The starting design was an 81-residue minibinder that laid two helices, joined by a loop, against an HU domain-containing protein from a Candidatus Aminicenantes bacterium.

Target sequence: MAEEVNAIRAYTPRVEQGKTVEIEDVAALIAGRTTFNGGAVVNLIWELRESITFYALAGRPVHLKGLGTFSPRIDKDGVFSLNYRPDKWLKSELNVKSKFKGNVVNKDMIGQPVTEMIKRWNQEHPDDTIKIKKK

Starting design: DVEEAYREYMRAADAKLAFLNQMLDAIQRAFDAGGEDDEDRLSDAELESYQSRSQSMLQRAKRARDRYRAALRREQRRQQQ

Predicted structure:
Amino acid sequence: MAEEVNAIRAYTPRVEQGKTVEIEDVAALIAGRTTFNGGAVVNLIWELRESITFYALAGRPVHLKGLGTFSPRIDKDGVFSLNYRPDKWLKSELNVKSKFKGNVVNKDMIGQPVTEMIKRWNQEHPDDTIKIKKK
Amino acid sequence: DVEEAYREYMRAADAKLAFLNQMLDAIQRAFDAGGEDDEDRLSDAELESYQSRSQSMLQRAKRARDRYRAALRREQRRQQQ
């Protein structure tokens, strides 16, 4: 029996992930737009990795200007991990009108209430409908 | 002595991180300028300065790390008696 959560999963907007960009591609981009050569860029990235790791082992967060903050975390089982919080600038850039060029699944459902997702589910699954609950 | 070597290593790491953030800022400005012939590009002299300073900071941090690791090895031997 279909539930409200089934319609939400099916029709909530989401970003369709493209091919992963690797460090070599990032270094080539930076070298092409700056006077840094690609080898220097790779070395800079490795030094950032070392710094993040060193400070995390000391229990200290690392703020990288324009990128964000990496903080050490520990779970209930004693397993350490890193939390990443992007700087405001990155979030703002992603949301500048018309700058996003990737693919959004269910783009027509942006801003639509759950009741519209249920209606679309019921149209596409006439044998397994969801009842619309009262307000 | 382990504690003093660790504090020295922390100071060298702090200086390196500050420098890495300066380089990230310089890269961002170059991206914001966006042009191959833009006057906002890093000059050859600026690039040379960043590369030289990067090497200097790496060497300092490596020396401090090596001293700290050596101090740790000495302390571990002393505790195994």

The binder's first helix made most of the contacts, running from target Phe54 and Tyr55, past Leu44 and Leu48, to a patch around Phe36. The loop and second helix also reached that patch, and binder Lys16 and Arg65 paired with target Glu47 and Glu50. Every structure and binding outcome described here was predicted by computation, not measured. Each step altered the working design, meaning the best one up to that point.

## Step 1: Positions 9 and 21

Binder tyrosine 9, which rested on target Phe54, was changed to phenylalanine, and asparagine 21, which hydrogen-bonded to the target backbone at His63 and Lys65, to tyrosine. Predicted binding was far weaker, and both swaps were dropped. No reliable pose emerged. A bulky ring may have fitted poorly against that backbone, though the hydroxyl lost at position 9 could also have mattered.

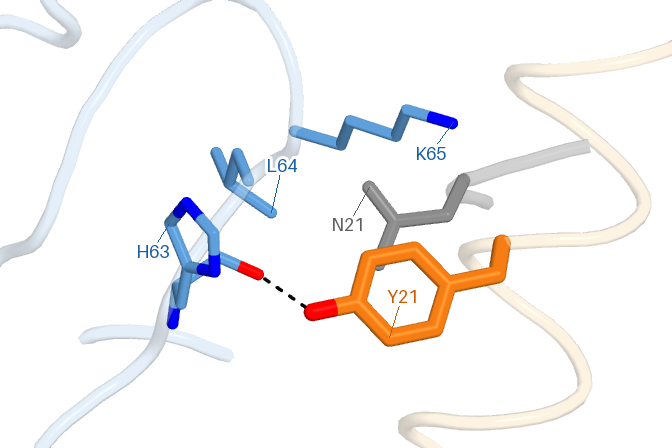
Asparagine 21 to tyrosine beside target His63, Leu64 and Lys65, with the old side chain gray, the new one orange and target residues blue. The close-ups each come from a single predicted structure, whose polar contacts are dashed; the text counts only contacts that most of the models share.

## Step 2: Positions 10 and 58

This step changed methionine 10, lying against target Phe54 and Tyr55, to glutamate, and leucine 58, against target Glu47, to phenylalanine. The variant came out ahead in the prediction and became the working design. Glu10 kept the Phe54 contact and formed a salt bridge with target Arg60, Phe58 stayed on Glu47, and binder Tyr50 reached target Phe36. Either the charge pair or the broader ring may have helped.

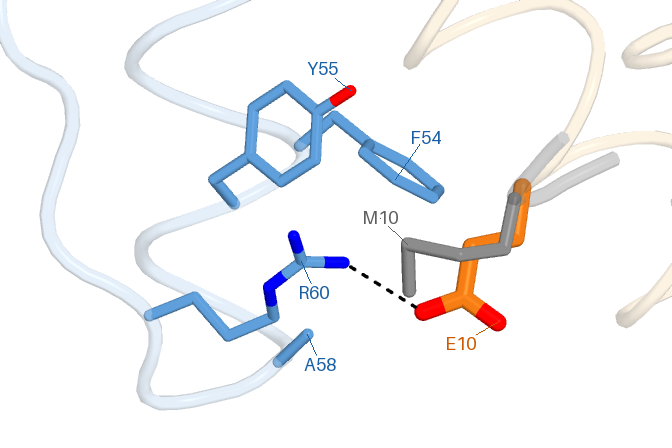
Methionine 10 to glutamate, with target Phe54, Tyr55, Ala58 and Arg60.

## Step 3: Positions 21 and 25

Asparagine 21, still bonded to the target backbone, went to glutamine, and aspartate 25, salt-bridged to target Lys65, to threonine. Predicted binding was stronger, and both swaps were carried forward. Gln21 lay against Lys65 and hydrogen-bonded to its backbone, while Thr25 made no lasting contact and binder Leu24 left target Leu64. The longer amide perhaps suited this edge of the site, but its effect was not isolated.

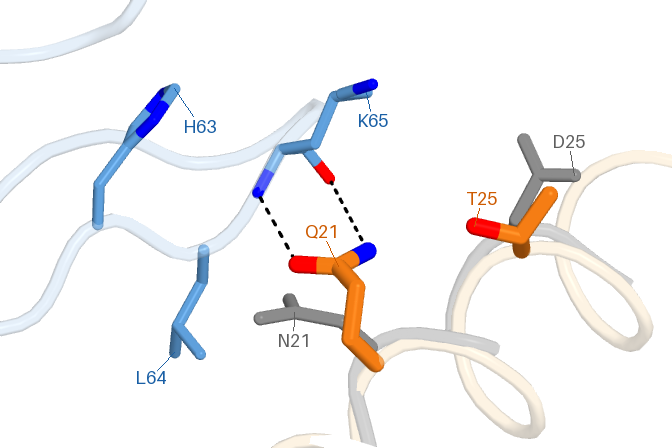
Asparagine 21 to glutamine and aspartate 25 to threonine, near target His63, Leu64 and Lys65.

## Step 4: Positions 13 and 65

Alanine 13, which touched target Phe54 and hydrogen-bonded through its backbone to Tyr55, was changed to serine, and arginine 65, by now only grazing target Glu50, to lysine. Predicted binding was about the same, so the working design stood. Ser13 kept alanine's contacts, suggesting room for a hydroxyl. The binder's new lysine paired with Glu50, with no net benefit evident.

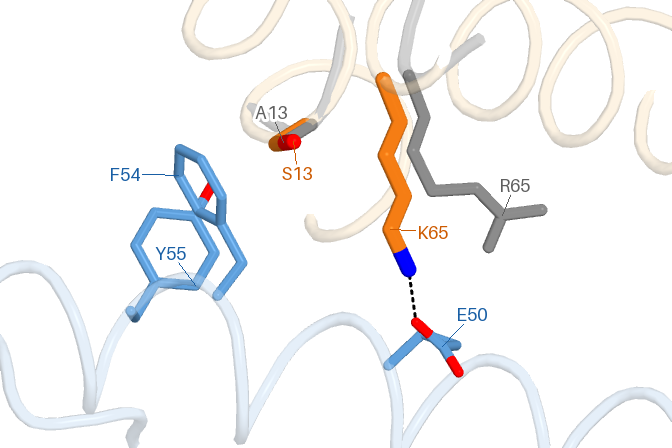
Alanine 13 to serine and arginine 65 to lysine, with target Glu50, Phe54 and Tyr55.

## Step 5: Positions 10 and 30

The swaps were glutamate 10 to glutamine and alanine 30 to arginine. The glutamate had engaged target Phe54 and Arg60, the alanine target Thr34. The variant came out level in the prediction and was not kept. Gln10 lost the salt bridge, Arg30 hydrogen-bonded to the backbone of target Arg33, and nearby packing shifted. Either gains offset losses or the bridge mattered little.

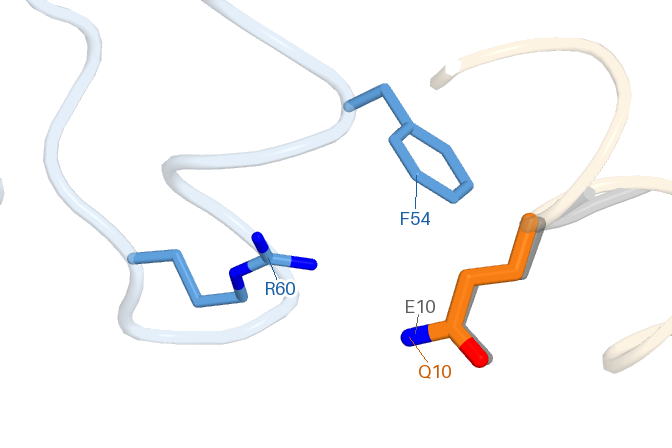
Glutamate 10 to glutamine, beside target Phe54 and Arg60.

## Step 6: Positions 13, 21 and 31

Alanine 13, on target Phe54, went to glycine; glutamine 21, on target Lys65, to arginine; and phenylalanine 31, nestled among target Leu29, Ile30, Arg33 and Thr34, to leucine. This combination fell far behind in the prediction. Gly13 lost Phe54, Arg21 bonded to the backbone of target His63 instead, and Leu31 no longer reached Leu29 or Ile30. Thinner hydrophobic packing probably contributed, as may glycine's tendency to loosen helices.

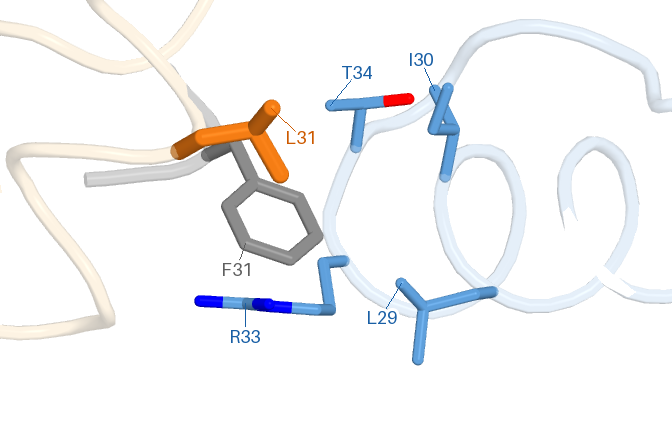
Phenylalanine 31 to leucine, among target Leu29, Ile30, Arg33 and Thr34.

## Step 7: Positions 16 and 65

Lysine 16, the salt-bridge partner of target Glu47, was changed to glutamine, and arginine 65, lightly touching target Glu50, to alanine. Predicted binding was much weaker. Gln16 offered Glu47 only a hydrogen bond, and Ala65 had no stable partner. Removing positive charge opposite this acidic stretch was the likely cost.

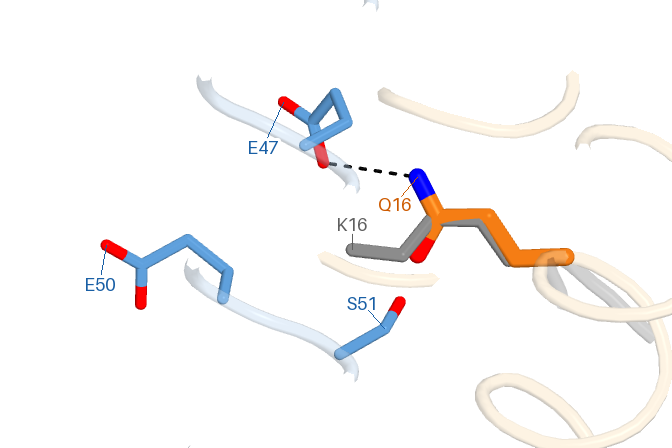
Lysine 16 to glutamine, facing target Glu47, Glu50 and Ser51.

## Step 8: Positions 13 and 47

This step took alanine 13, beside target Phe54 and Tyr55, to isoleucine, and leucine 47, on target Thr35 and Phe36, to phenylalanine. The pair came out behind in the prediction. Both residues touched more, Ile13 reaching target Ser51 and Phe47 target Ala40, but binder Asp14 lost its backbone hydrogen bond to Tyr55. The added bulk may have disturbed the close seating of the helix.

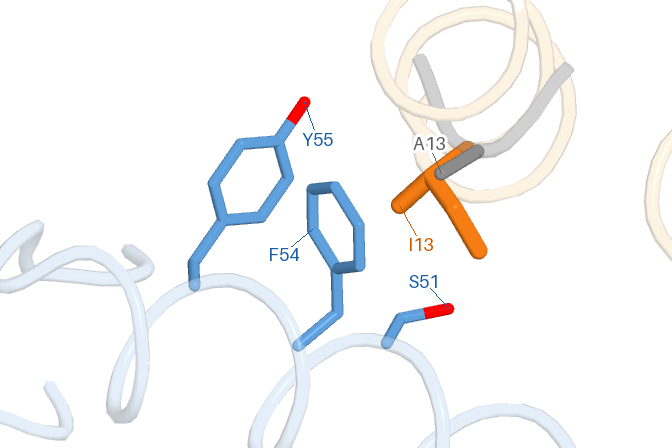
Alanine 13 to isoleucine, with target Ser51, Phe54 and Tyr55.

## Step 9: Positions 13 and 21

Alanine 13, against target Phe54, went to leucine, and glutamine 21, bonded to the backbone of target Lys65, to aspartate. Far weaker predicted binding followed, and the binder could not be placed with confidence. Leucine may have crowded a tight spot, while aspartate lacked glutamine's reach and hydrogen-bond donor.

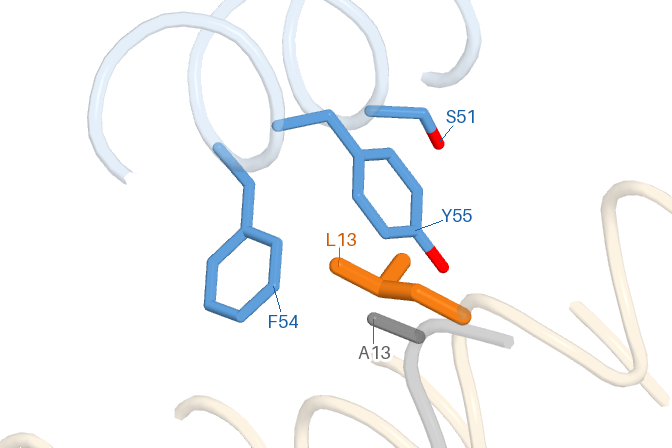
Alanine 13 to leucine, near target Ser51, Phe54 and Tyr55.

## Step 10: Positions 16 and 24

Lysine 16, paired with target Glu47, was changed to arginine, and leucine 24, resting on target Leu48, to glutamate. The prediction put this variant far behind, with no dependable pose. Since arginine preserved the positive charge, the likelier cause was a carboxylate facing a hydrophobic surface, though neither swap was tested alone.

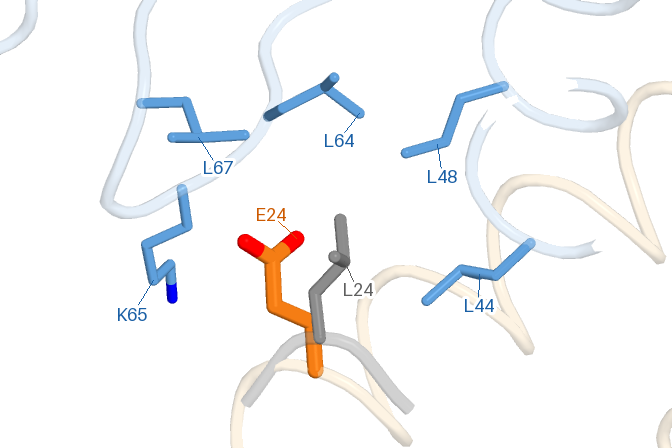
Leucine 24 to glutamate, overlaid on the working design's pose near target Leu44, Leu48, Leu64 and Leu67.

## Step 11: Positions 23, 40 and 47

Methionine 23, on target Leu44, went to tyrosine; aspartate 40, a loop residue without a regular target partner, to glycine; and leucine 47, on target Thr35 and Phe36, to valine. Predicted binding was stronger, making this the working design. Tyr23 spanned Phe36 and Leu44, Val47 kept only Phe36, and binder Ile27 gained target Ile30. Snugger packing around Phe36 or a more flexible loop could explain the gain.

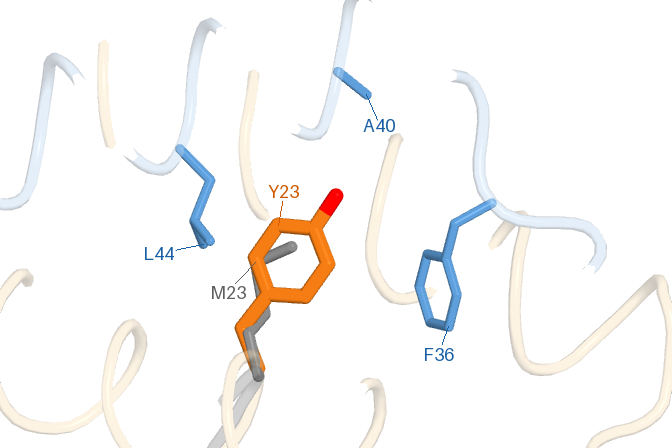
Methionine 23 to tyrosine, with target Phe36, Ala40 and Leu44.

## Step 12: Positions 20 and 50

Leucine 20, seated among target Leu44, Glu47 and Leu48, was changed to glutamate, and tyrosine 50, just brushing target Phe36, to leucine. The variant came out far behind in the prediction and had no well-defined pose. Glutamate would probably have buried a charge against the target's leucines, next to the like charge of Glu47.

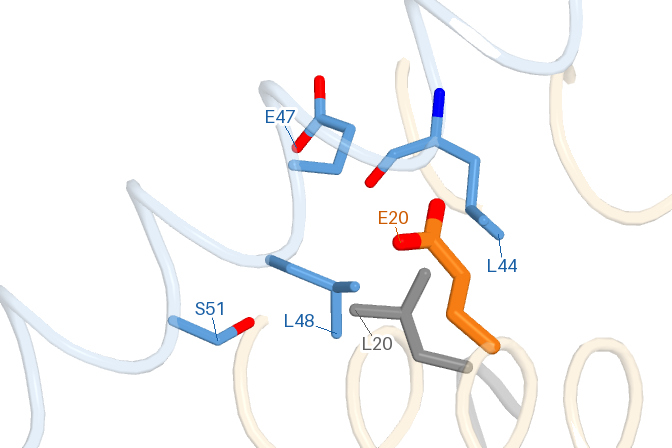
Leucine 20 to glutamate, superimposed on the working design's pose with target Leu44, Glu47, Leu48 and Ser51.

## Step 13: Positions 13, 20 and 43

Leucine 20 to glutamate, at the same seat, was now combined with alanine 13 to serine, beside target Phe54, and serine 43 to threonine, at a loop position with no lasting contact. Predicted binding was again far weaker, and the placement uncertain. Ser13 had been tolerated in step 4, which pointed toward Glu20.

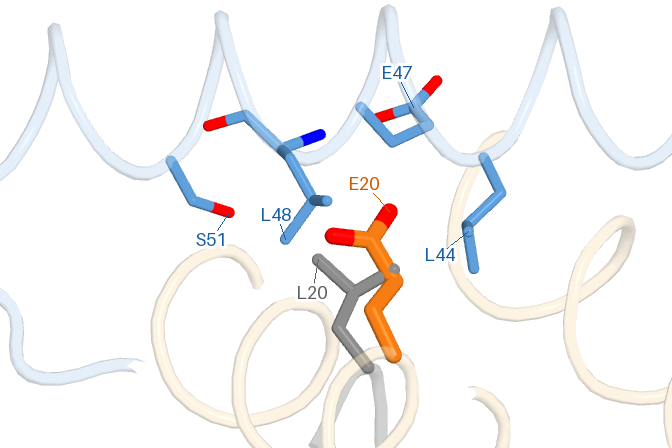
Leucine 20 to glutamate, with this variant laid onto the earlier pose beside target Leu44, Glu47, Leu48 and Ser51.

## Step 14: Positions 13, 20 and 62

Alanine 13 to serine and leucine 20 to glutamate, facing target Phe54 and Leu48 respectively, came with lysine 62 to arginine, at a position lacking a steady partner. Once more the prediction left the variant far behind, without a trustworthy pose. Glu20 was common to three similar results, strengthening the inference that this position needed a nonpolar side chain.

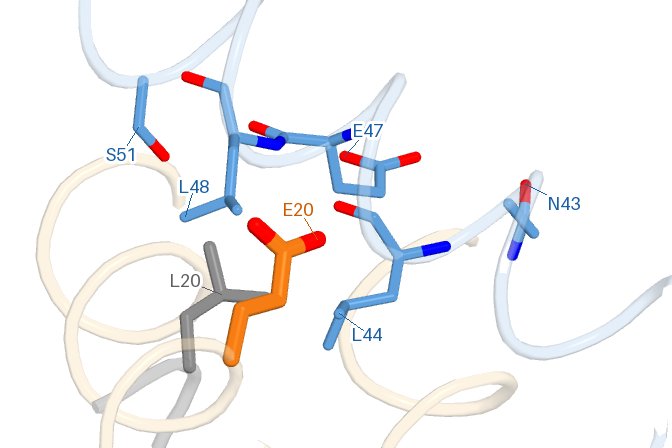
Leucine 20 to glutamate, overlaid on the earlier pose among target Asn43, Leu44, Glu47, Leu48 and Ser51.

## Step 15: Positions 16, 47 and 58

Lysine 16, bridged to target Glu47, went to tyrosine; valine 47, on target Phe36, to leucine; and phenylalanine 58, now covering target Asn43, Leu44 and Glu47, to leucine. Predicted binding became far weaker, and no contacts could be assigned reliably. Both leucines had been present in the starting design, so losing the lysine's charge seemed the likeliest cause.

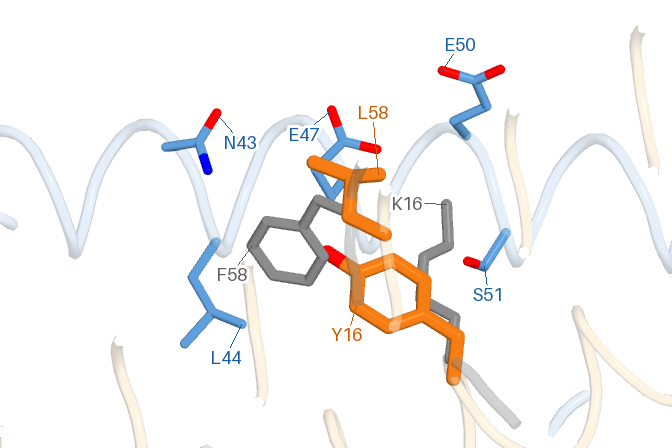
Lysine 16 to tyrosine and phenylalanine 58 to leucine, near target Asn43, Leu44, Glu47 and Glu50.

## Step 16: Positions 23, 30 and 58

Tyrosine 23, on target Phe36 and Leu44, returned to methionine; alanine 30, on target Thr34 and Phe36, went to serine; and phenylalanine 58, on target Asn43, Leu44 and Glu47, to tyrosine. Predicted binding hardly changed, and the working design was retained. Met23 kept only Phe36, Ser30 skimmed Thr34, and Tyr58 kept only Glu47. The sparser contacts did not explain the even result, which cautioned against crediting step 11 to Tyr23 alone.

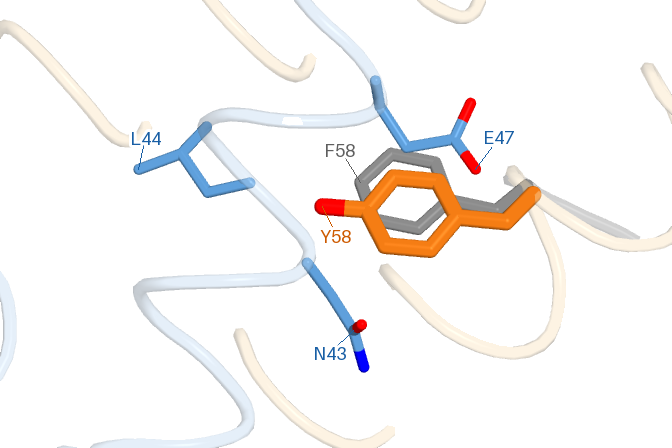
Phenylalanine 58 to tyrosine, with target Asn43, Leu44 and Glu47.

## What the predictions favored

The best design was that of step 11, which came out far ahead of the start in the prediction. It carried Glu10, Gln21, Tyr23, Thr25, Gly40, Val47 and Phe58.

Final design: DVEEAYREYERAADAKLAFLQQYLTAIQRAFDAGGEDDEGRLSDAEVESYQSRSQSMFQRAKRARDRYRAALRREQRRQQQ

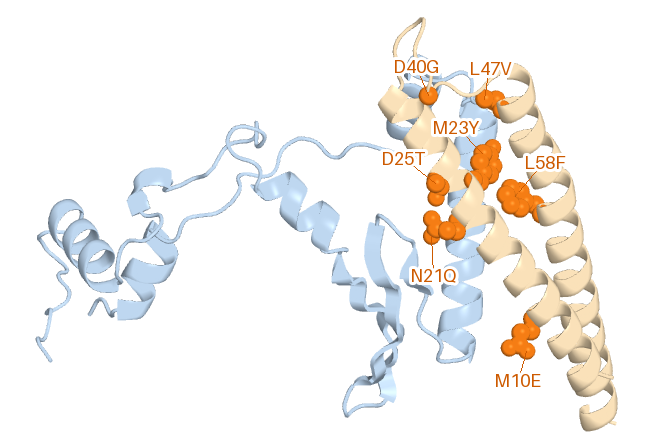
The final complex, with the target pale blue, the binder pale orange and side chains that differ from the start as orange spheres.

The predictions favored a hydrophobic stripe along the binder's first helix, with Leu20 and Leu24 on target Leu44 and Leu48, and the ring of Phe31 reaching target Leu29 and Ile30. They also favored a small residue, alanine or serine, at binder position 13, lysine at 16 opposite target Glu47, and a neutral amide at 21 against the target backbone. Binder Tyr9, Asp14 and Leu17 lined target Phe54 and Tyr55, and binder Ile27 met target Phe36, though their requirements were largely untested. Binder positions 10, 23, 30, 58 and 65 accepted some variation.

The predictions disfavored acidic residues at binder positions 20 and 24, loss of the lysine at 16, glycine or bulky residues at 13, tyrosine or charged residues at 21, and leucine in place of the ring at 31. Because swaps always came in groups, these preferences remained inferences, the best supported being to keep glutamate out of position 20.